Mutations in a minibinder against an Acetobacter N-acetyltransferase domain-containing protein

The target was an N-acetyltransferase domain-containing protein from Acetobacter.

Target sequence: MPHPPFTIRATRQEDVGQLPDLECSAAQSFKAHPDLAFLAQEPAAISVEEHSDCLAKQNSWVVVDAAQTLWGFLCAETHGDTLHILELSVAQVAQGKGLGTALVREVCTQAQNRHYRRITLTTFDNVPWNRPFYEKLGFVKTVPTQQDGFLLDILQEEAAFGFLPGMRCVMQKLLAG

Starting binder sequence: MTWLERLLANYTLEQLEEIAELLRGRPLTRSGRRYGRAFARAVIRTSDDPEIKARMREILREHFGIELD

In silico complex, binder last:
């Protein structure tokens, strides 16, 4: 049972071991979407090692409650002047409380302070908590150019791994200089 | 049956060889690695073709360091 108030902070090494299970909890929401239900059964959870890599580059954040329980995370990767969100997860029982919004807003502030030009992500175009959620936060759907090689690589790989053409989209938020 | 369940059940060796060629051509992005692992496990779980399952187990072992029963 989450116990407000909630605080966003940088991930610590002692948090990392809990994050894959937290993501698996969030992934259970995919059961409601027949084309995505396999992700509830075989979650694409970011590993402890991958979380440790994000943490080492100061690209990982958590949301905790008053009892210091973890209820969500956001981890990201740096690609030159772009900060790419790798995953945003909020535990299923903690959803609907604005925690995902709080995590994204913190990352936008951090990216601004670190002088990134933009934040990017890939997301499902047709899932209610995906593209529309990010649009309310100032992200826009975009088509990557040849200079966005890492985004093109991500889209190519997602298509190779079973997602329908057009099922995933790139979104970006340009940051003020 | 959903489209993705039908895809996974009818996945072909040609499609697996395209994945293998992708894996040899360059390192995957972190996003590709996470979805590649999930997809590979789903194919092994749902496919009725033992040659496809064996080939996907090879891919998991060789590229992702994962051994399935």
């Amino acid at each position: 049972m989450p116990h407000p108030p909630f605080t966003i902070r940088a991930t610590r090494q002692e948090d990392v071991g809990q994050l894959p299970d937290l993501e698996c909890s969030a992934a259970q929401s995919f059961k409601a979407h027949p084309d995505l239900a396999f992700l509830a059964q075989e979650p694409a959870a970011i590993s402890v090692e991958e979380h440790s890599d994000c943490l080492a580059k100061q690209n990982s954040w958590v949301v905790v409650d008053a009892a210091q329980t973890l209820w969500g995370f956001l981890c990201a990767e740096t690609h030159g002047d772009t900060l790419h969100i790798l995953e945003l997860s909020v535990a299923q029982v903690a959803q609907g409380k604005g925690l995902g919004t709080a995590l994204v807003r913190e990352v936008c502030t951090q990216a601004q302070n670190r002088h990134y030009r933009r934040i990017t992500l890939t997301t499902f175009d047709n899932v209610p908590w995906n593209r529309p959620f990010y649009e309310k936060l100032g992200f826009v759907k975009t088509v990557p150019t040849q200079q966005d090689g890492f985004l093109l690589d991500i889209l190519q790989e997602e298509a190779a791994f079973g997602f329908l053409p057009g099922m995933r989209c790139v979104m970006q938020k340009l940051l003020a200089g | 049956m959903t489209w993705l369940e039908r895809l996974l059940a009818n996945y072909t060796l040609e499609q697996l060889e395209e994945i293998a060629e992708l894996l040899r051509g360059r390192p995957l992005t972190r996003s590709g690695r996470r979805y590649g692992r999930a997809f590979a496990r789903a194919v092994i779980r749902t496919s009725d073709d033992p040659e496809i399952k064996a080939r996907m187990r090879e891919i998991l072992r060789e590229h992702f360091g994962i051994e399935l029963d």

All structures and outcomes described here were computed, and none was measured.

Trial 1 introduced L4M and R26Q. L4, in helix 1, lay against target D35 and F38, while loop residue R26 formed salt bridges with target D153 and E157 and a hydrogen bond to Q156. With both mutations, the binder was predicted to bind more tightly, and it became the incumbent, the design carried forward. M4 additionally reached target F163, and Q26 made only a hydrogen bond to target D153. Flexible methionine may have suited the aromatic patch, although neither mutation was tested alone.

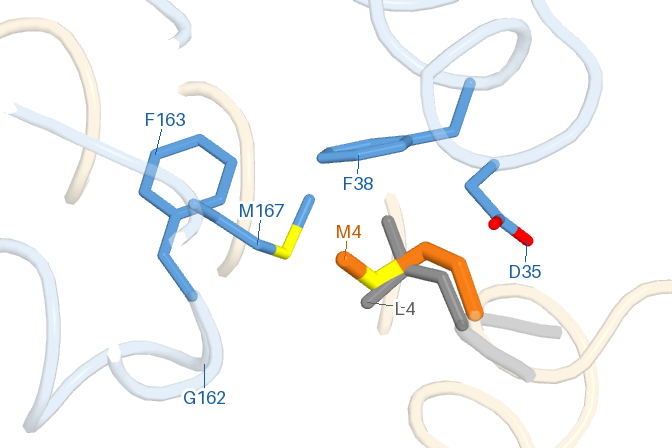
L4M beside target D35, F38 and F163, with the old side chain gray, the new one orange and target residues blue. Dashes in these pictures mark polar contacts in a single prediction; the text goes by what most predictions agree on, which may be fewer bonds.

Trial 2 paired R30W with F64E. R30, in helix 3, formed salt bridges with target D53 and E77 and touched L86; F64, in helix 4, grazed target F161. The pair weakened predicted binding and was discarded. W30 lay against target E50, D53, E77 and L86, hydrogen-bonding to E77, while E64 made no lasting contact. Either losing the salt bridges or replacing a hydrophobic residue with a charge could have been responsible.

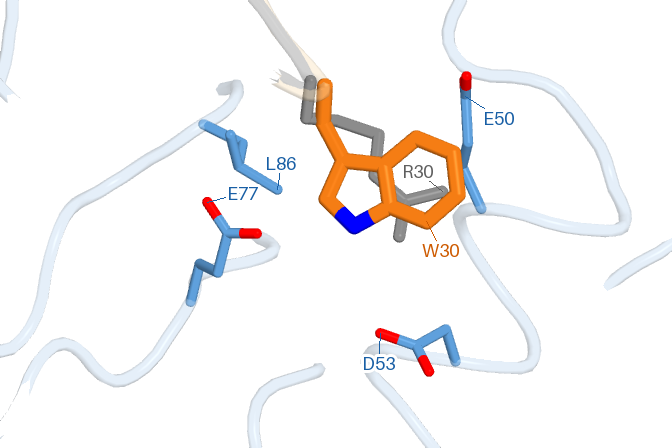
R30W among target E50, D53, E77 and L86.

Trial 3 combined I19L in helix 2 with R41K in helix 3, where the old residues touched target F161 and E42, respectively. The variant's modelled interaction kept about the strength of the incumbent, which stayed in place. Each new side chain retained its predecessor's partner, consistent with exchanges that preserved hydrophobicity and positive charge.

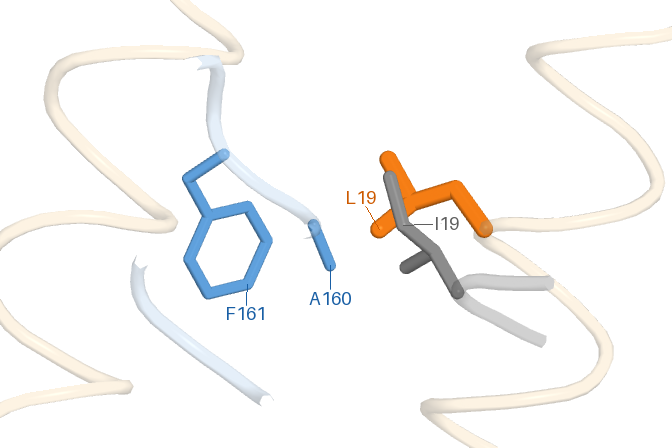
I19L beside target A160 and F161.

Trial 4 made T2S, W3Y, I19L and R30S. Near the N terminus, T2 touched target P34, and W3 contacted target D35, L164 and M167. I19 met target F161, and R30 paired with target D53 and E77. Carrying all four mutations, the binder was predicted to bind better than the incumbent and replaced it. S2 hydrogen-bonded to target D35 and the P34 backbone, the backbones of Y3 and M4 bonded to target D35, and Y3 also bonded to the target G162 backbone. L19 stayed on target F161, and S30 hydrogen-bonded to target E77. Firmer anchoring of helix 1 was a possible, though unisolated, cause.

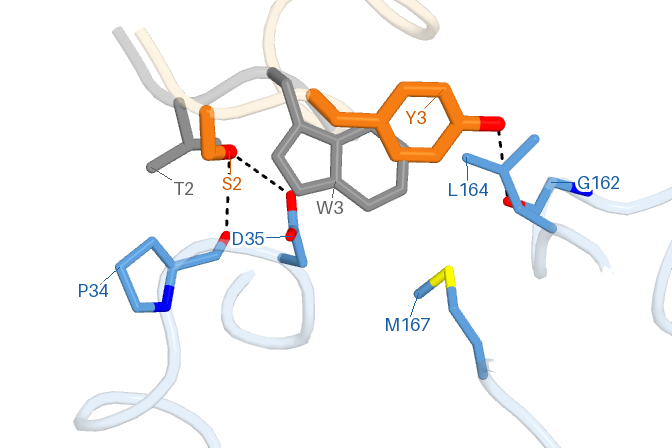
W3Y and T2S with target P34, D35, G162, L164 and M167.

Trial 5 tested L8V and S30F. L8, in helix 1, rested on target F38, and S30 contacted target E77 and L86. With these mutations, the binder appeared in the model to bind about as tightly, and the incumbent was retained. V8 only brushed target F38, whereas F30 spread over target I46, E50, C54 and L86. Its added packing may have offset losses elsewhere, which included the S2 hydrogen bonds.

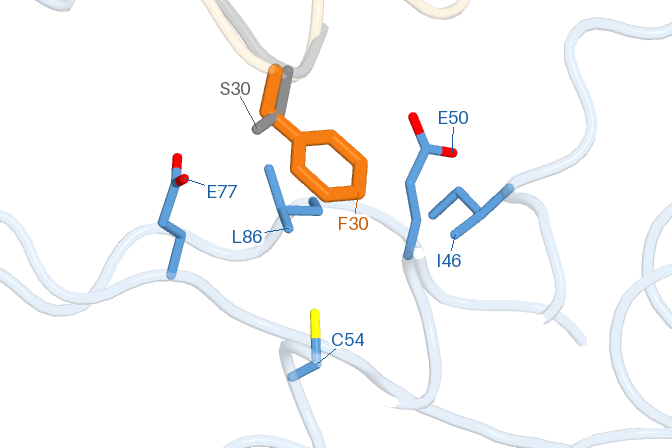
S30F among target I46, E50, C54, E77 and L86.

Trial 6 introduced S2E and Y3R, replacing residues that hydrogen-bonded to target P34, D35 and G162. The mutations weakened computed binding and were dropped. R3 still reached target G162 and L164, but neither position bonded to target D35 any longer. E2 placed its carboxylate near that aspartate, suggesting repulsion between like charges.

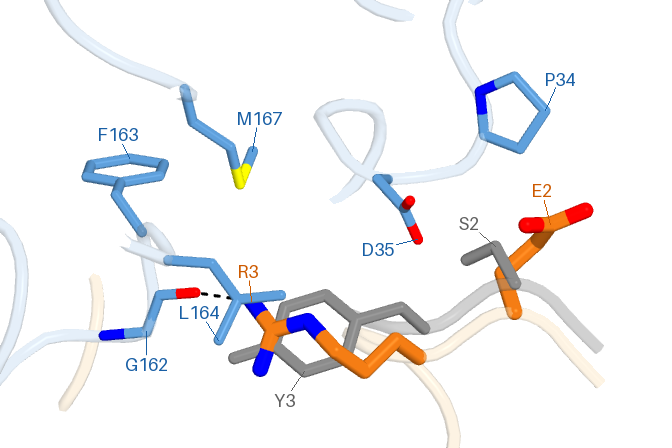
Y3R and S2E near target P34, D35, G162 and L164.

Trial 7 combined the reversion M4L with Y35W. M4 touched target D35, F38, G162 and F163; Y35, in helix 3, sat among target L39, A44, F163 and R168. The predicted interaction lost strength against the incumbent, which was kept. L4 no longer reached target G162. W35 added target F124 and F161, but binder S31 lost its hydrogen bond to target E158. The larger ring may have disturbed its neighbours, although the reversion could also have contributed.

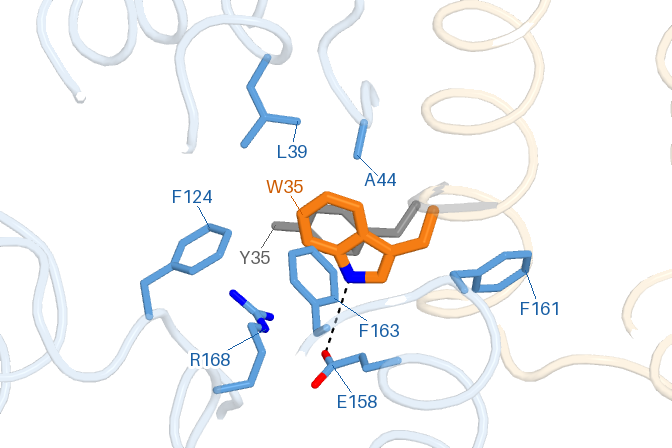
Y35W among target L39, A44, F124, F161, F163 and R168.

Trial 8 made L22K and Q26P. L22, in helix 2, lay against target Q156, and Q26 by then only skimmed target D153. Carrying both, the binder was expected to bind much like the incumbent, and neither was adopted. K22 grazed target A160, and P26 had no stable partner. The replaced side chains probably contributed little.

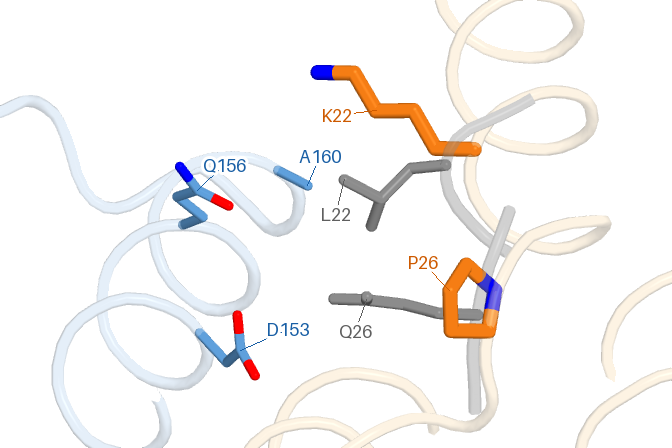
L22K and Q26P near target D153, Q156 and A160.

Trial 9 combined Y3F, S30L, R41K and A42I. Y3 hydrogen-bonded to target D35 and G162, and S30 to target E77, while R41 and A42 touched target E42 and F38, respectively. With this set, the binder was predicted to bind less tightly and was set aside. L30 met target I46, E50 and L86, K41 formed a salt bridge with target E42, and I42 also reached that glutamate. These gains apparently did not make up for the hydrogen bonds lost at binder positions 2, 3 and 30.

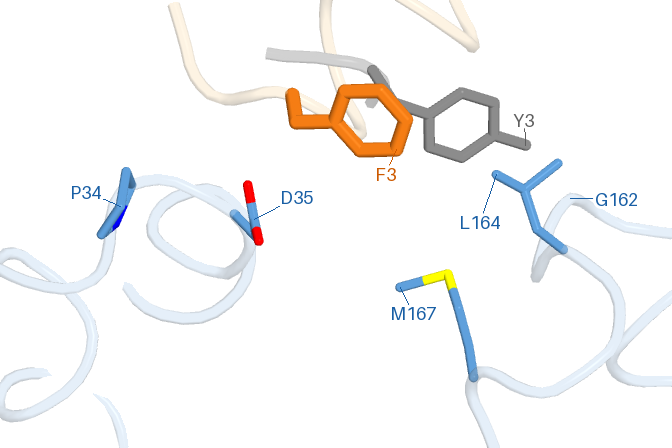
Y3F with target P34, D35, G162 and L164.

Trial 10 tested L7A and L28R. L7, in helix 1, lightly touched target G162, and loop residue L28 rested on target E157 and F161. The pair weakened modelled binding and was rejected. A7 had no steady contact, R28 only brushed target E157, and several N-terminal hydrogen bonds disappeared. Removing leucine's hydrophobic cover from target F161 was one plausible cause.

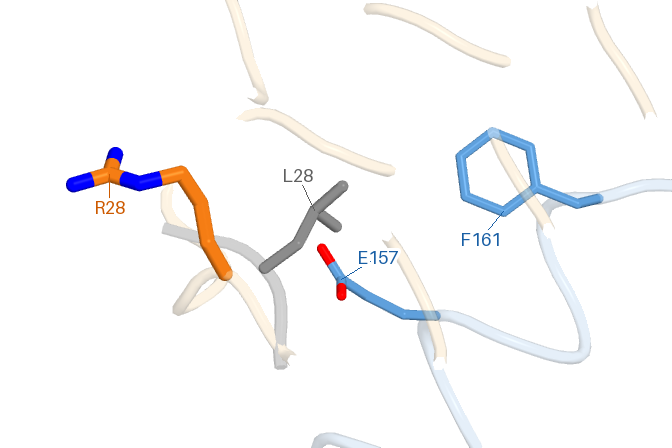
L28R beside target E157 and F161.

Trial 11 introduced T29D, Y35E, A38R and R41K. Loop residue T29 hydrogen-bonded to target E157 and touched D153 and I154. Y35 sat among target L39, A44, F163 and R168, A38 met target A44, and R41 met target E42. The predicted interaction lost a great deal of strength against the incumbent, which remained. The variant could not be placed reliably on the target, so its contacts were unknown. Likely liabilities were an aspartate beside acidic residues, a glutamate in a largely hydrophobic site and an arginine where alanine had fitted.

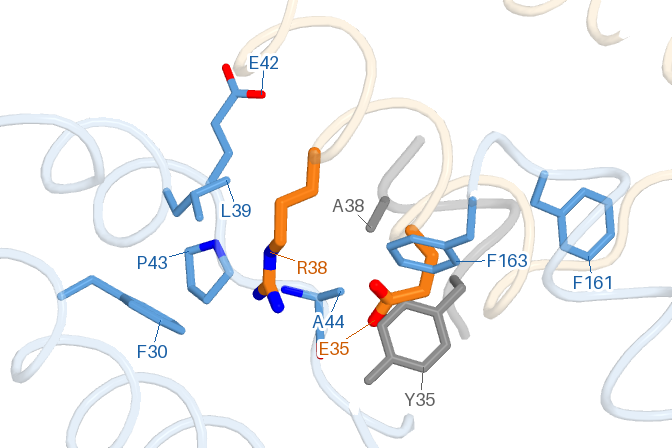
Y35E and A38R with target L39, E42, A44, F161 and F163.

Trial 12 paired L22F with S31N. L22 touched target Q156, while S31, early in helix 3, touched target I154 and hydrogen-bonded to E158. Carrying both mutations, the binder was computed to bind better and became the incumbent. F22 extended across target Q156, E157 and A160. N31 kept serine's contacts and added hydrogen bonds to target H84 and T122. The broader ring and the longer amide, which can both donate and accept hydrogen bonds, may each have helped.

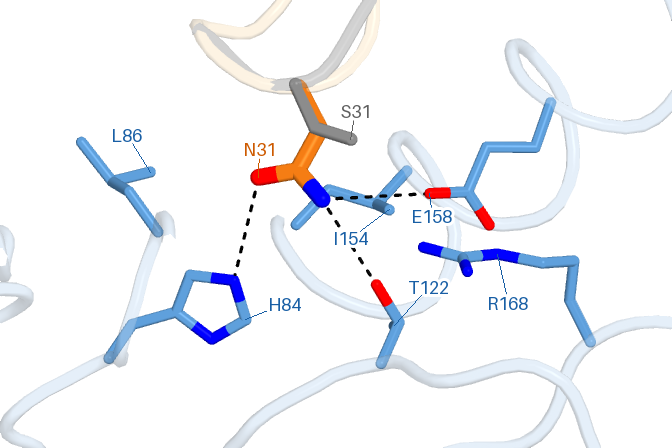
S31N among target H84, T122, I154 and E158.

Trial 13 made N31E and F39W. N31 bonded to target H84, T122 and E158, and F39, in helix 3, lay against target F161. With these mutations, the binder appeared in the model to bind less tightly, and they were dropped. W39 gained contacts with target F38, G162 and F163. E31 retained target H84 and T122 but lost the bond to E158, probably because a carboxylate cannot replace the amide as a donor. A cost from tryptophan's bulk was not excluded.

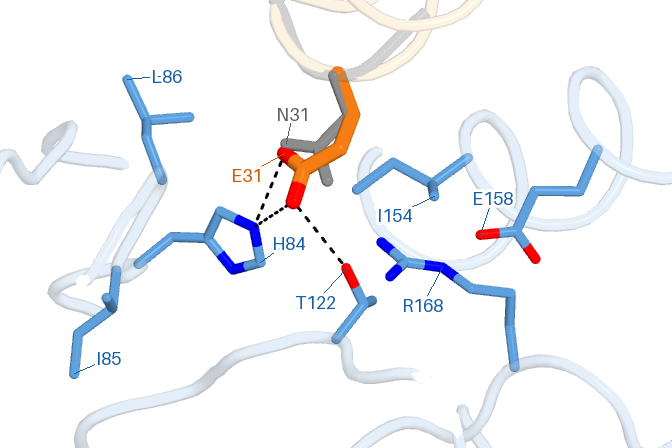
N31E among target H84, T122, I154 and E158.

Trial 14 combined S2R, Y3W, L19I and Y35F. S2 and Y3 bonded to target P34, D35 and G162, L19 touched target F161, and Y35 met target L39, A44, F163 and R168. The set greatly weakened predicted binding and was discarded. R2 scarcely reached target D35, W3 lacked the bond to target G162, and F35 lost target L39, while I19 kept its partner. Binder M4 and N31 also lost hydrogen bonds, suggesting that both the N terminus and helix 3 were disturbed.

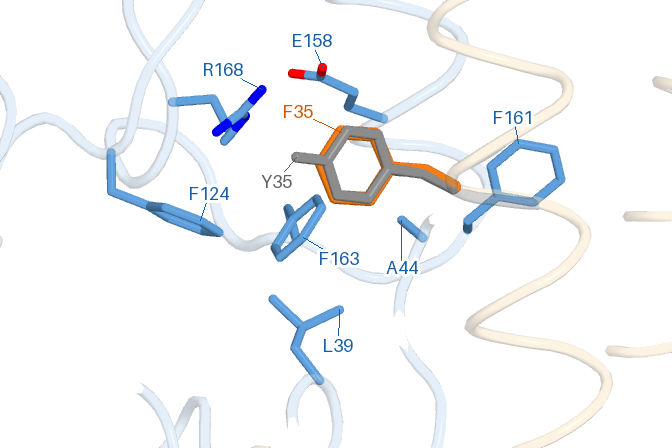
Y35F among target L39, A44, F163 and R168.

Trial 15 tested F39Q and F64I. Both phenylalanines contacted target F161, F64 only marginally. The computed interaction lost strength against the incumbent, which was retained. Q39 and I64 both lay against target F161, so the contacts did not readily explain the result. Polar glutamine may have been a poorer neighbour for that ring.

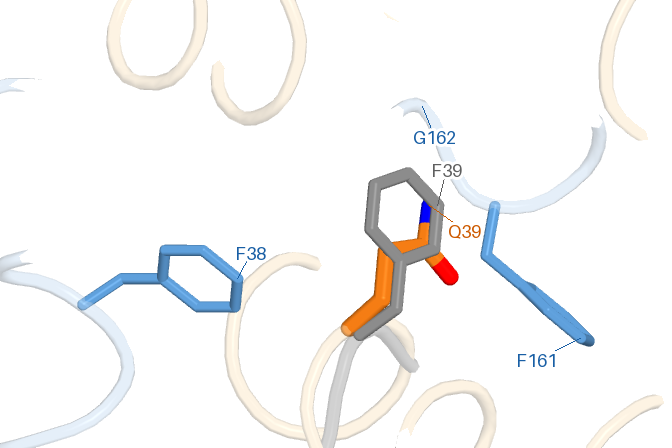
F39Q near target F38, F161 and G162.

Trial 16 introduced P27A in the loop and G36A in helix 3, where the old residues grazed target E157 and F161, respectively. Carrying the alanines, the binder was predicted to bind worse than the incumbent and was not kept. A27 remained marginal, and A36 rested against target F161. The contacts offered no clear cause, though a looser loop or crowding by the added methyl group was possible.

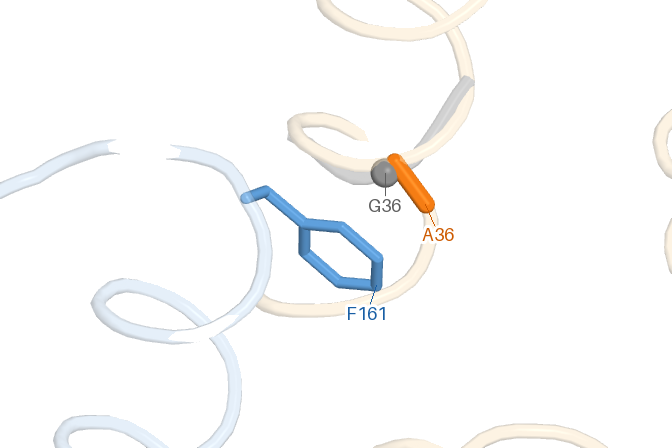
G36A beside target F161.

Trial 17 paired R34Y with F39S. R34, in helix 3, formed salt bridges with target E23 and E87 and hydrogen bonds to the target backbone at A44 and L86; F39 touched target F161. With both mutations, the binder was expected to bind far less tightly and was rejected. Y34 hydrogen-bonded only to target E23, and S39 bonded to the target F161 backbone. Loss of arginine's charged network probably mattered, perhaps together with loss of the phenylalanine ring.

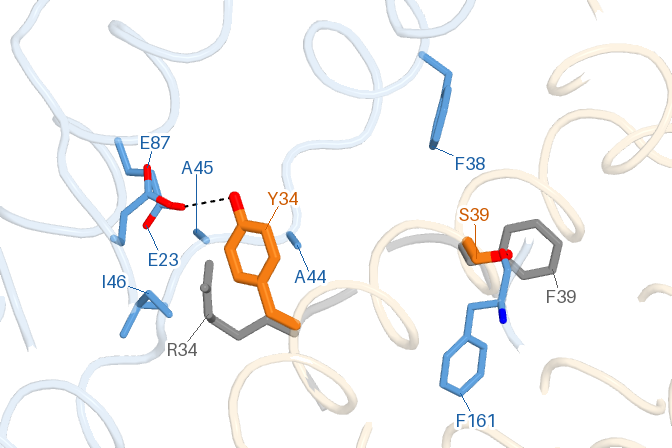
R34Y and F39S with target E23, A44, I46, E87 and F161.

Trial 18 made L19E and N31H. L19 lay against target F161, and N31 linked target H84, T122 and E158. The mutations sharply weakened predicted binding and were dropped. H31 kept only the E158 bond of that network, E19 placed a charge against target F161, and binder S2 lost its hydrogen bonds. Either mutation could have accounted for the decline.

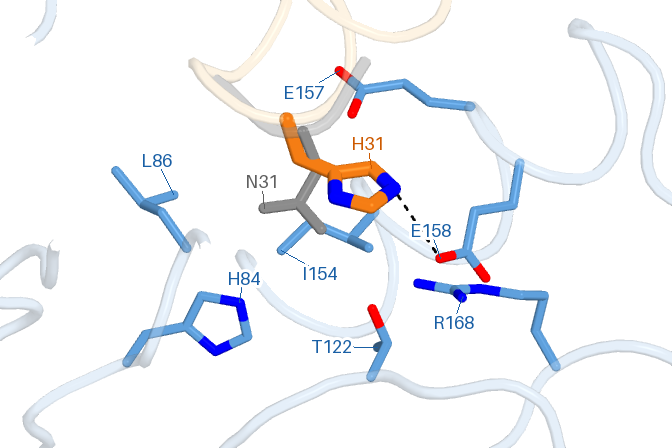
N31H among target H84, T122, I154 and E158.

The best design overall came from trial 12 and carried T2S, W3Y, L4M, I19L, L22F, R26Q, R30S and S31N. It was predicted to bind far better than the starting binder, with a confidently modelled interface.

Final binder sequence: MSYMERLLANYTLEQLEELAEFLRGQPLTSNGRRYGRAFARAVIRTSDDPEIKARMREILREHFGIELD

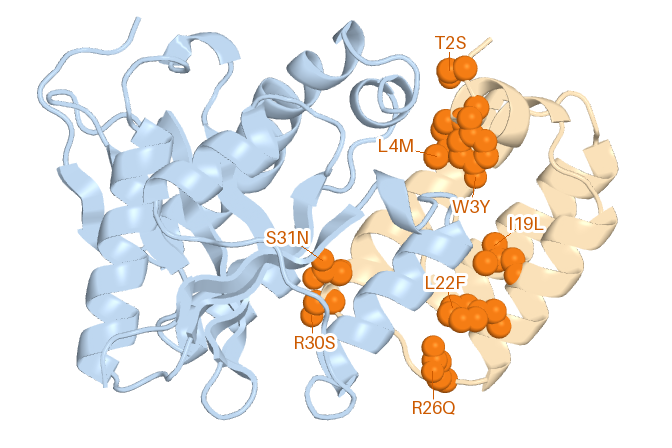
The final complex, with the target pale blue, the binder pale orange and side chains that differ from the start as orange spheres.

Because mutations were always tested in groups, preferences at single positions remained inferences. At the binder's N terminus, the predictions favored a small hydroxyl residue at position 2, tyrosine at 3 and methionine at 4, which together hydrogen-bonded to target D35 and G162 and covered target F38 and F163. They favored hydrophobic side chains at binder positions 19, 28 and 39 around target F161, with phenylalanine at 22 nearby and T29 bonded to target E157.

In helix 3, the predictions favored an amide at position 31 for target H84, T122 and E158, arginine at 34 for target E23 and E87, tyrosine at 35 against target L39 and F163, and small residues at 36 and 38. Position 30 appeared to tolerate serine or phenylalanine, and position 41 arginine or lysine. The predictions disfavored acidic residues beside target D35, E157 or E158, charged or polar replacements for the hydrophobic residues around target F161, and added bulk that came at the expense of established polar contacts.